Changes to an antibody Fv against a bacterial SMI1/KNR4 family protein

The target, a bacterial SMI1/KNR4 family protein: MNLNELQNKLLEMNIPDHAYSLNGGLPNETFCIDKNTDGWKTYYSERGNKKECRVFDSEESACNYFLIWIKRNFRIS

The starting Fv: VH: QVQLVQSGAEVKKPGASVKVSCKAFGYTFTESSIHWVRQAPGQGLEWVGWILPKSGGTNYAQKFQGRVTMTRDTSISTAYMELSRLRSDDTAVYYCARTNLKNLRFVIWGQGTMVTVSS VL: DIQMTQSPSSVSASVGDRVTIACRASESILNYLNWYQQRPGKAPQLLIYAADTLESGVPSRFSGSGSGTDFTLTINSLQPEDFATYYCQQGLVPPWTFGGGTKLEIK

Computed backbone of the complex, before any changes:
């Protein structure tokens, strides 16, 4: 899936919109996805730190993982 | 036709470096990642890392951090993998592979480059 | 890192046999599981992706099944060209990890 499709799925699942960021940054206690020169990254942002960082070589693989990862943390099947 | 063509076999001494090339044909080189996978004789497949040809961004398996450098030359559609401080257990066939843009699977593989490290 | 375990490590079979190969992931990878065939002296070739979808040009005697952590590759009516080594690989999250392989030998 792409970022637009990911956004739609997060809304359908009623994930609070402040729980995630699809444009990166360091928002507190937030699941983030971002694009950099080294690829697509997923991380949990907490107190100015990036935790559980993973790097993907495509938007699709990052978005697919992000959805699975956030569902696990919100215990959604 | 889409294909990846690799440089020829190499014989090296322990402590040396090797640089393997992988030239892409039949697609836009900058639109797919190039992955490197190795296989020691009689052993399984081991992922080494990837390079994004457009940006030059890389990601390496932890085992190879500090010894591997992946580069590319977009003007000749060629990716490179350099492995330094070679030791005998680096003896393997080194493959380059291209992923499908939508899913992380290795659809097109180079023919492989045998690297032999012996004293 | 997600570890992939294949079994058996080798199997002997005859032309016409049905062969089943197992692959287990150390954590759920949903359906992000790929299968490769490697003939002696050749590069691996993709057989199956997304656990059960045949790559274009792959004979229908090959099939894949499973989800989560447990997966199988099945070859119905084994042919001479099927004697090779088979690898599973997870495609969910880096590092991209492979199973140890299953060598299919002629009996």

The site on the target spans loop residues Thr37, Asp38 and Asp57, strand residues Arg54 to Phe56, and a helical surface including Glu60, Asn64, Tyr65 and Ile68. Binder residues carry H: for the heavy chain or L: for the light chain and are numbered sequentially along each; residues without a prefix are the target's. All structures and binding outcomes here are computer predictions, not measurements. Each trial is compared with the working design, the best so far, which begins as the starting Fv.

Problem 1. Would L:L92F disrupt predicted binding to the target?

Solution. Yes, predicted binding is disrupted, and the change is dropped. In CDR-L3, L:Leu92 rests against target Tyr65. The variant cannot be placed reliably, so its contacts are unknown, but a rigid ring may fit poorly against this helix.

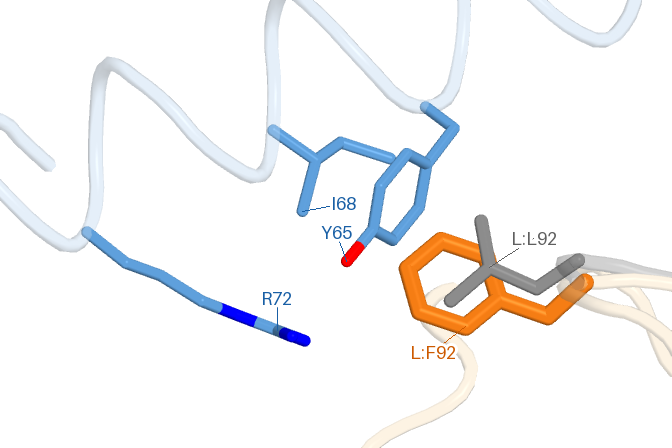
L:L92F laid onto the earlier pose, with the old side chain gray, the new one orange and target Tyr65, Ile68 and Arg72 blue. In every panel, a dashed line is a polar contact in that particular model; the description keeps to bonds found in a majority of the models.

Problem 2. Is modelled binding gained or reduced with H:L52F?

Solution. It is reduced in the model, so leucine stays. H:Leu52 in CDR-H2 lies against target Asp38 and Asp57. Phenylalanine gives no trustworthy pose; it may be too bulky to sit between these loops.

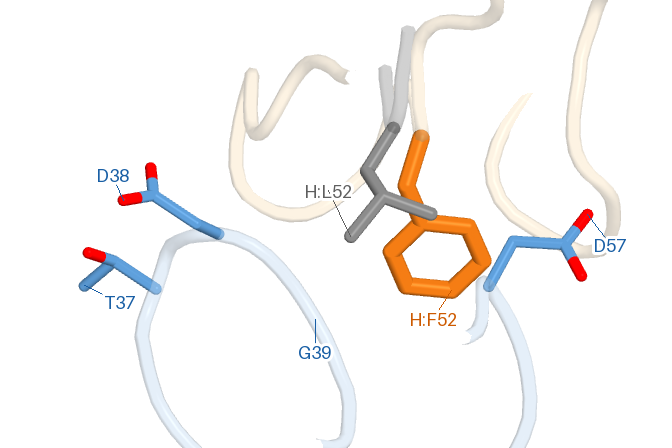
H:L52F laid onto the earlier pose, beside target Thr37, Asp38, Gly39 and Asp57.

Problem 3. Is H:L52Y expected to be deleterious to binding?

Solution. Yes, it is predicted to be deleterious and is discarded. A tyrosine hydroxyl could in principle hydrogen bond to the aspartates that leucine touches, but no dependable structure emerges. Both aromatics fare worse, which suggests a problem with the ring.

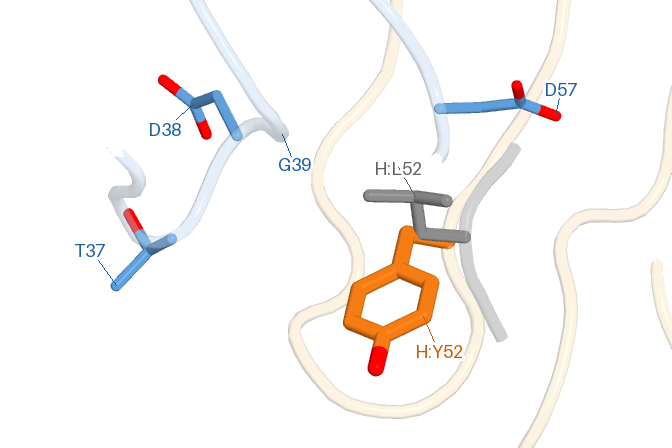
H:L52Y with target Thr37, Asp38, Gly39 and Asp57.

Problem 4. Do H:G57L, L:Y32F and L:V93T together weaken computed binding?

Solution. Yes, computed binding weakens, and none is kept. H:Gly57 grazes target Thr37 and Asp38, L:Tyr32 hydrogen bonds to Asn64, and L:Val93 sits against Arg54, Phe56 and Tyr65. The changes respectively add bulk, remove a hydroxyl and put a polar group beside aromatic rings. The new pose is uncertain, and any of them could be responsible.

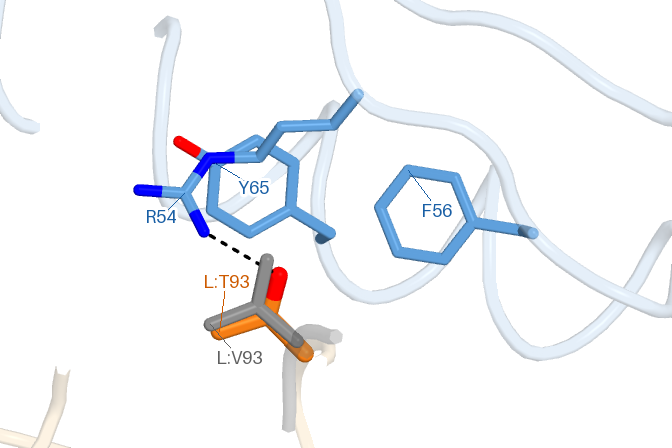
L:V93T with target Arg54, Phe56 and Tyr65.

Problem 5. Does H:L52V improve predicted binding, or is it a liability?

Solution. It is a predicted liability, so leucine remains. Valine may be too short to reach target Asp38 and Asp57, though no reliable pose confirms this. With larger and smaller replacements both losing, the position seems to depend on leucine's shape.

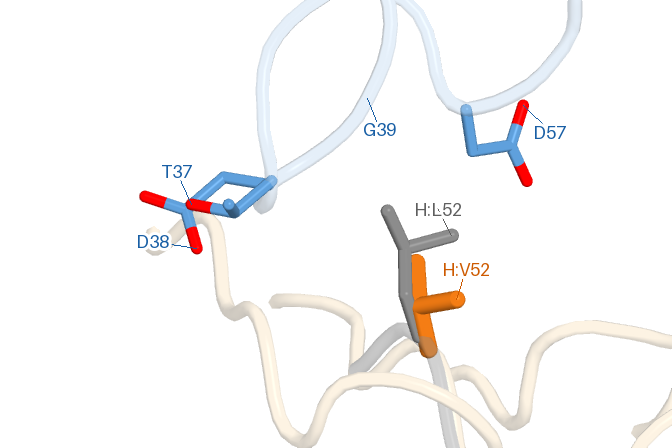
H:L52V with target Thr37, Asp38, Gly39 and Asp57.

Problem 6. Would H:K102R disrupt modelled binding?

Solution. Yes, modelled binding suffers, and lysine is retained. H:Lys102 in CDR-H3 lies against target Glu60. Arginine preserves the charge, so its broader tip may be the difficulty, but the complex is too uncertain to tell.

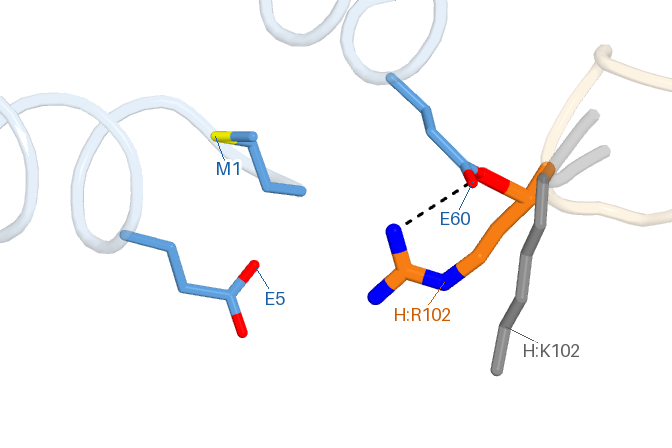
H:K102R with target Met1, Glu5 and Glu60.

Problem 7. Is predicted binding gained or reduced with H:S33T, H:L52V and H:G57R?

Solution. Predicted binding is reduced, and the set is dropped. H:Ser33 in CDR-H1 hydrogen bonds to target Asp57, which H:Leu52 also touches, while H:Gly57 skims Thr37 and Asp38. The new contacts are unresolved. H:L52V already loses alone, so this trial says little about its companions.

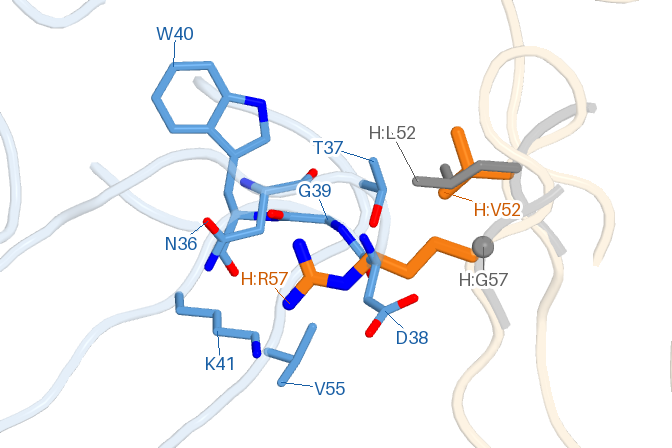
H:L52V and H:G57R laid onto the earlier pose, beside target Asn36 to Lys41 and Val55.

Problem 8. Is the combination of H:S55Y, H:L104V and L:L92I deleterious to computed binding?

Solution. Yes, it is computed to be deleterious and is set aside. H:Ser55 hydrogen bonds to the backbone of target Thr37, H:Leu104 brushes Asp57 and Ser61, and L:Leu92 meets Tyr65. Tyrosine probably cannot put its hydroxyl where serine does, but without a credible pose or separate trials, no single change takes the blame.

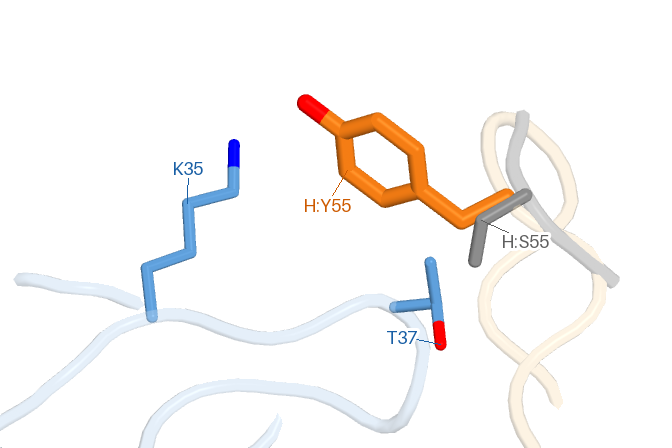
H:S55Y laid onto the earlier pose, beside target Lys35 and Thr37.

Problem 9. Does L:P94G weaken predicted binding?

Solution. No, it greatly strengthens predicted binding and enters the working design. L:Pro94 in CDR-L3 rests on target Phe56, and its backbone hydrogen bonds to Arg54. Glycine instead makes a backbone-to-backbone hydrogen bond with Val55. Unlike proline, glycine is flexible and has an amide hydrogen, which plausibly lets the loop pair with the target strand.

Elsewhere, H:Asn59 now touches Val55. Target Asp57 loses its bonds to H:Ser33 and H:His35, and instead contacts H:Leu104 and bonds to its backbone.

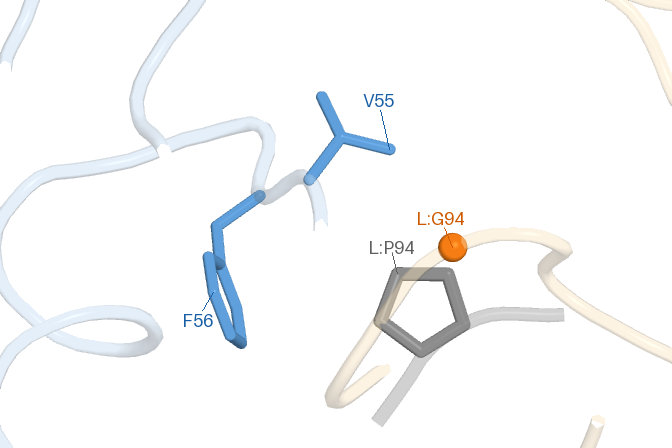
L:P94G with target Val55 and Phe56.

Problem 10. Does L:P95S improve modelled binding, or is it a liability?

Solution. It is a large liability in the model, and the variant is rejected. Neither residue at this CDR-L3 position touches the target steadily. Target Asp57 switches from H:Leu104 back to H:Ser33 and H:His35, and H:Leu52 loses contact with Asp38. The effect seems indirect, perhaps through a loosening of the loop beside L:Gly94.

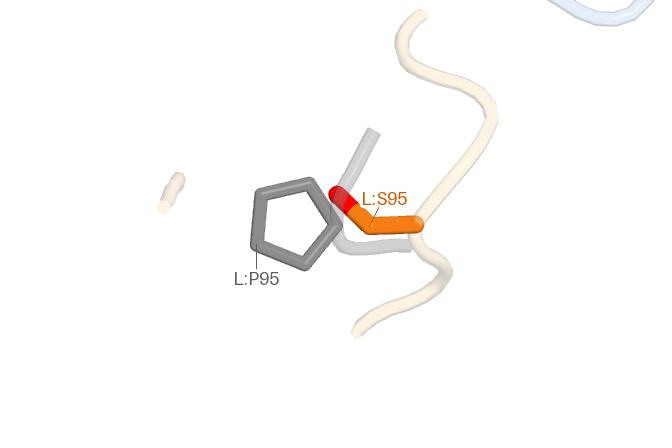
L:P95S, with no target residue near enough to draw.

Problem 11. Would H:F106R together with L:P95S disrupt predicted binding?

Solution. No, the pair enhances predicted binding, and both changes are carried forward. Neither position has a lasting target contact before or after. Target Asp57 again trades H:Leu104 for H:Ser33 and H:His35, and L:Trp96 leaves Val55, but H:Leu52 keeps its contact with Asp38.

Since L:P95S alone fares far worse, H:F106R accounts for the recovery, at least alongside L:Ser95. It may reshape CDR-H3 or the way the chains meet; the contacts do not explain the gain.

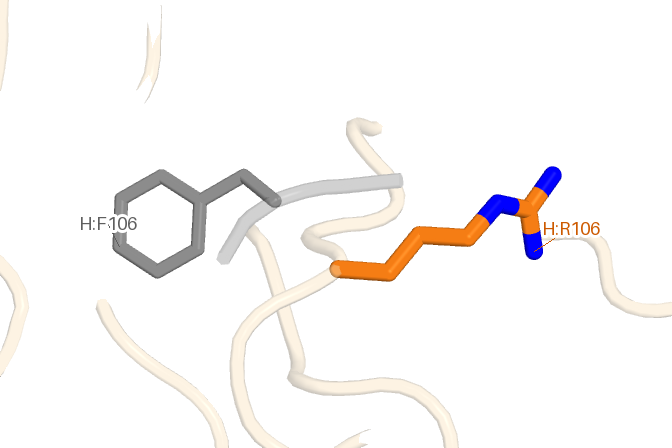
H:F106R with the old binder laid onto the new pose and no target residue near enough to draw.

Problem 12. Is computed binding gained or reduced with H:L104G?

Solution. There is a computed gain, and the working design takes the glycine. H:Leu104 in CDR-H3 by now presses against target Glu60, whereas glycine hardly reaches it, and L:Tyr32 gains a hydrogen bond to Glu60. Removing a greasy side chain may free the carboxylate for a polar partner.

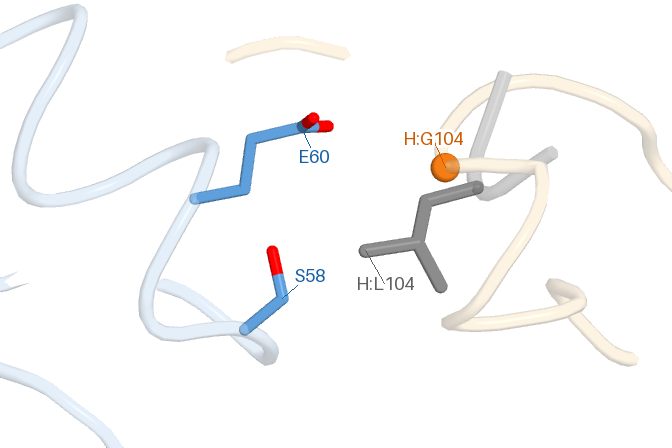
H:L104G with target Ser58 and Glu60.

Problem 13. Is H:L101M expected to be deleterious to binding?

Solution. No, it is predicted to be about neutral, and leucine stays. H:Leu101 in CDR-H3 lies against target Ser58, while methionine only brushes Asp57 and Ser58. These similarly sized hydrophobic residues seem to serve about equally well.

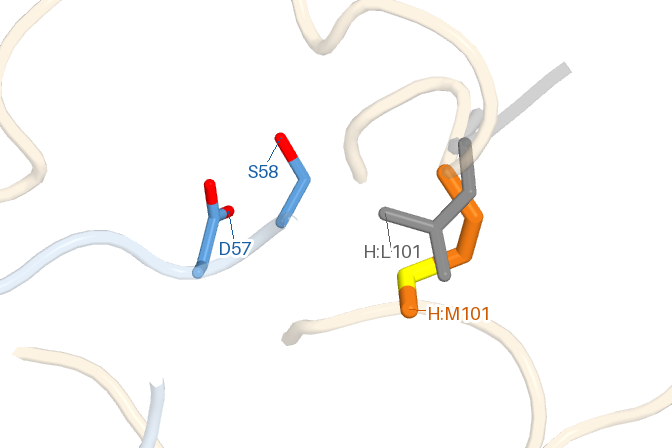
H:L101M with target Asp57 and Ser58.

Problem 14. Do H:R105Y and L:L92I together weaken modelled binding?

Solution. Yes, modelled binding weakens sharply, and neither is kept. H:Arg105 in CDR-H3 lightly touches target Glu60 and Asn64, while tyrosine holds no steady contact. L:Leu92 meets Ser61 and Tyr65, but isoleucine keeps only Tyr65. The bond from L:Tyr32 to Glu60 also disappears. Lost positive charge near Glu60 or altered branching against the helix could each contribute; the trial does not separate them.

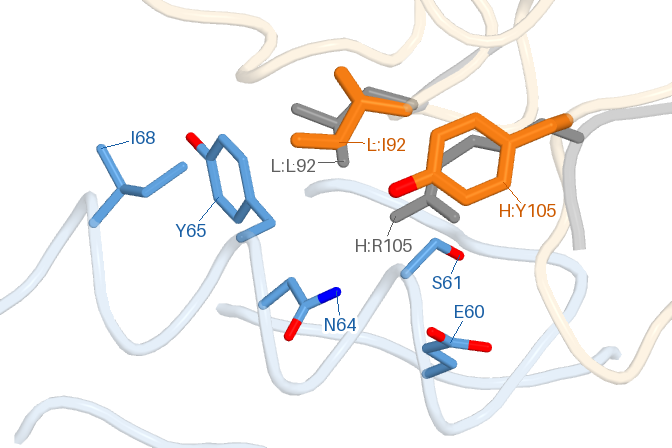
L:L92I and H:R105Y with target Glu60, Ser61, Asn64, Tyr65 and Ile68.

Problem 15. Do H:W50M, L:S28D and L:G91I improve predicted binding, or are they a liability?

Solution. They improve predicted binding, and all join the working design. H:Trp50 in CDR-H2 covers target Val55, Phe56 and Asp57, whereas methionine touches only Val55. In CDR-L1, L:Asp28 rests against Ile68, which serine only grazes. In CDR-L3, L:Ile91 just reaches Asp57, where glycine has no steady contact.

Nearby, H:Leu52 gains contact with Gly39, H:Asn59 hydrogen bonds to Lys41, and H:Thr99 packs against Asp57 in place of H:Ser33, which keeps its hydrogen bond. The slimmer methionine might let CDR-H2 settle closer, but the credit belongs to the set.

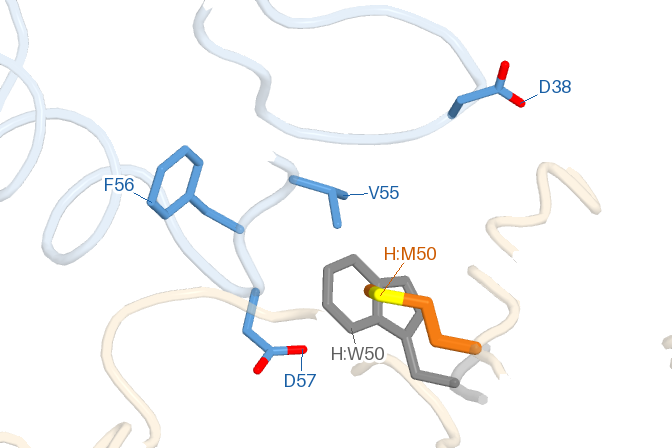
H:W50M with target Asp38, Val55, Phe56 and Asp57.

Problem 16. Would H:H35Y with H:G57R disrupt computed binding?

Solution. Yes, computed binding is impaired, and both are dropped. In CDR-H1, H:Tyr35 hydrogen bonds to target Asp57 as histidine does, but H:Ser33 now touches that aspartate without bonding. H:Arg57 reaches Asn36, whereas glycine skims Thr37 and Asp38. H:Ser55 loses its hold on Thr37, while H:Lys54 gains contact with Thr37 and a backbone hydrogen bond to Asp38. Either larger residue may displace the serines, and the new contacts apparently do not compensate.

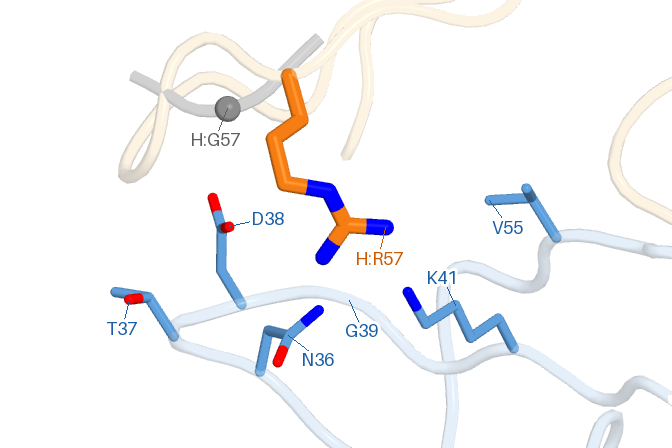
H:G57R with target Asn36 to Gly39, Lys41 and Val55.

The best design overall comes from trial 15: VH: QVQLVQSGAEVKKPGASVKVSCKAFGYTFTESSIHWVRQAPGQGLEWVGMILPKSGGTNYAQKFQGRVTMTRDTSISTAYMELSRLRSDDTAVYYCARTNLKNGRRVIWGQGTMVTVSS VL: DIQMTQSPSSVSASVGDRVTIACRASEDILNYLNWYQQRPGKAPQLLIYAADTLESGVPSRFSGSGSGTDFTLTINSLQPEDFATYYCQQILVGSWTFGGGTKLEIK

It carries H:W50M, H:L104G, H:F106R, L:S28D, L:G91I, L:P94G and L:P95S. Its predicted binding is far better than that of the starting Fv, and its interface is modelled with confidence.

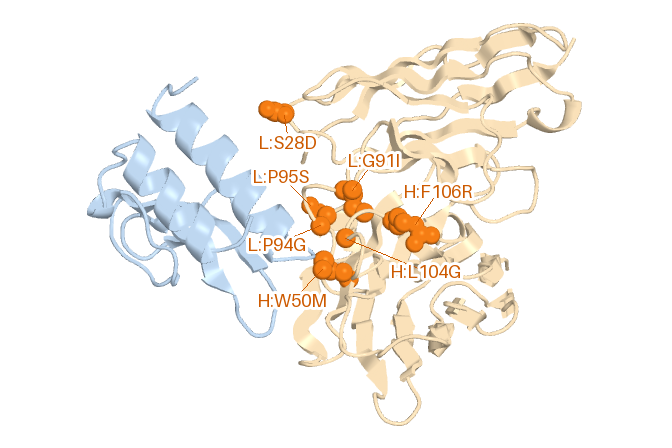
The whole final complex, with the target pale blue, the binder pale orange and side chains that differ from the start as orange spheres.

Along the target strand, the predictions favor backbone pairing with Val55 through L:Gly94, the clearest gain from a lone change. Hydrophobic side chains flank it, H:Met50 on Val55 and L:Val93 on Arg54 and Phe56, while L:Glu27 forms a salt bridge with Arg54.

At the target loops, they favor well-placed hydrogen bonds. H:Ser33, H:His35 and L:Trp96 bond to Asp57, H:Ser55 to the Thr37 backbone, and H:Asn59 to Lys41 and the Asp38 backbone. H:Leu52 fits against Asp38 and Gly39. On the helical surface, they favor L:Tyr32 bonding to Glu60 and Asn64, with H:Gly104 leaving room, plus L:Leu30 against Asn64 and Ile68 and L:Leu92 against Ser61 and Tyr65.

The predictions disfavor phenylalanine, tyrosine or valine in place of H:Leu52, as well as L:L92F, H:K102R, and L:P95S without H:F106R. Bulky replacements for H:Ser55 or H:Gly57, along with L:L92I, H:R105Y and H:H35Y, appear only in losing combinations, so the case for avoiding each is less certain.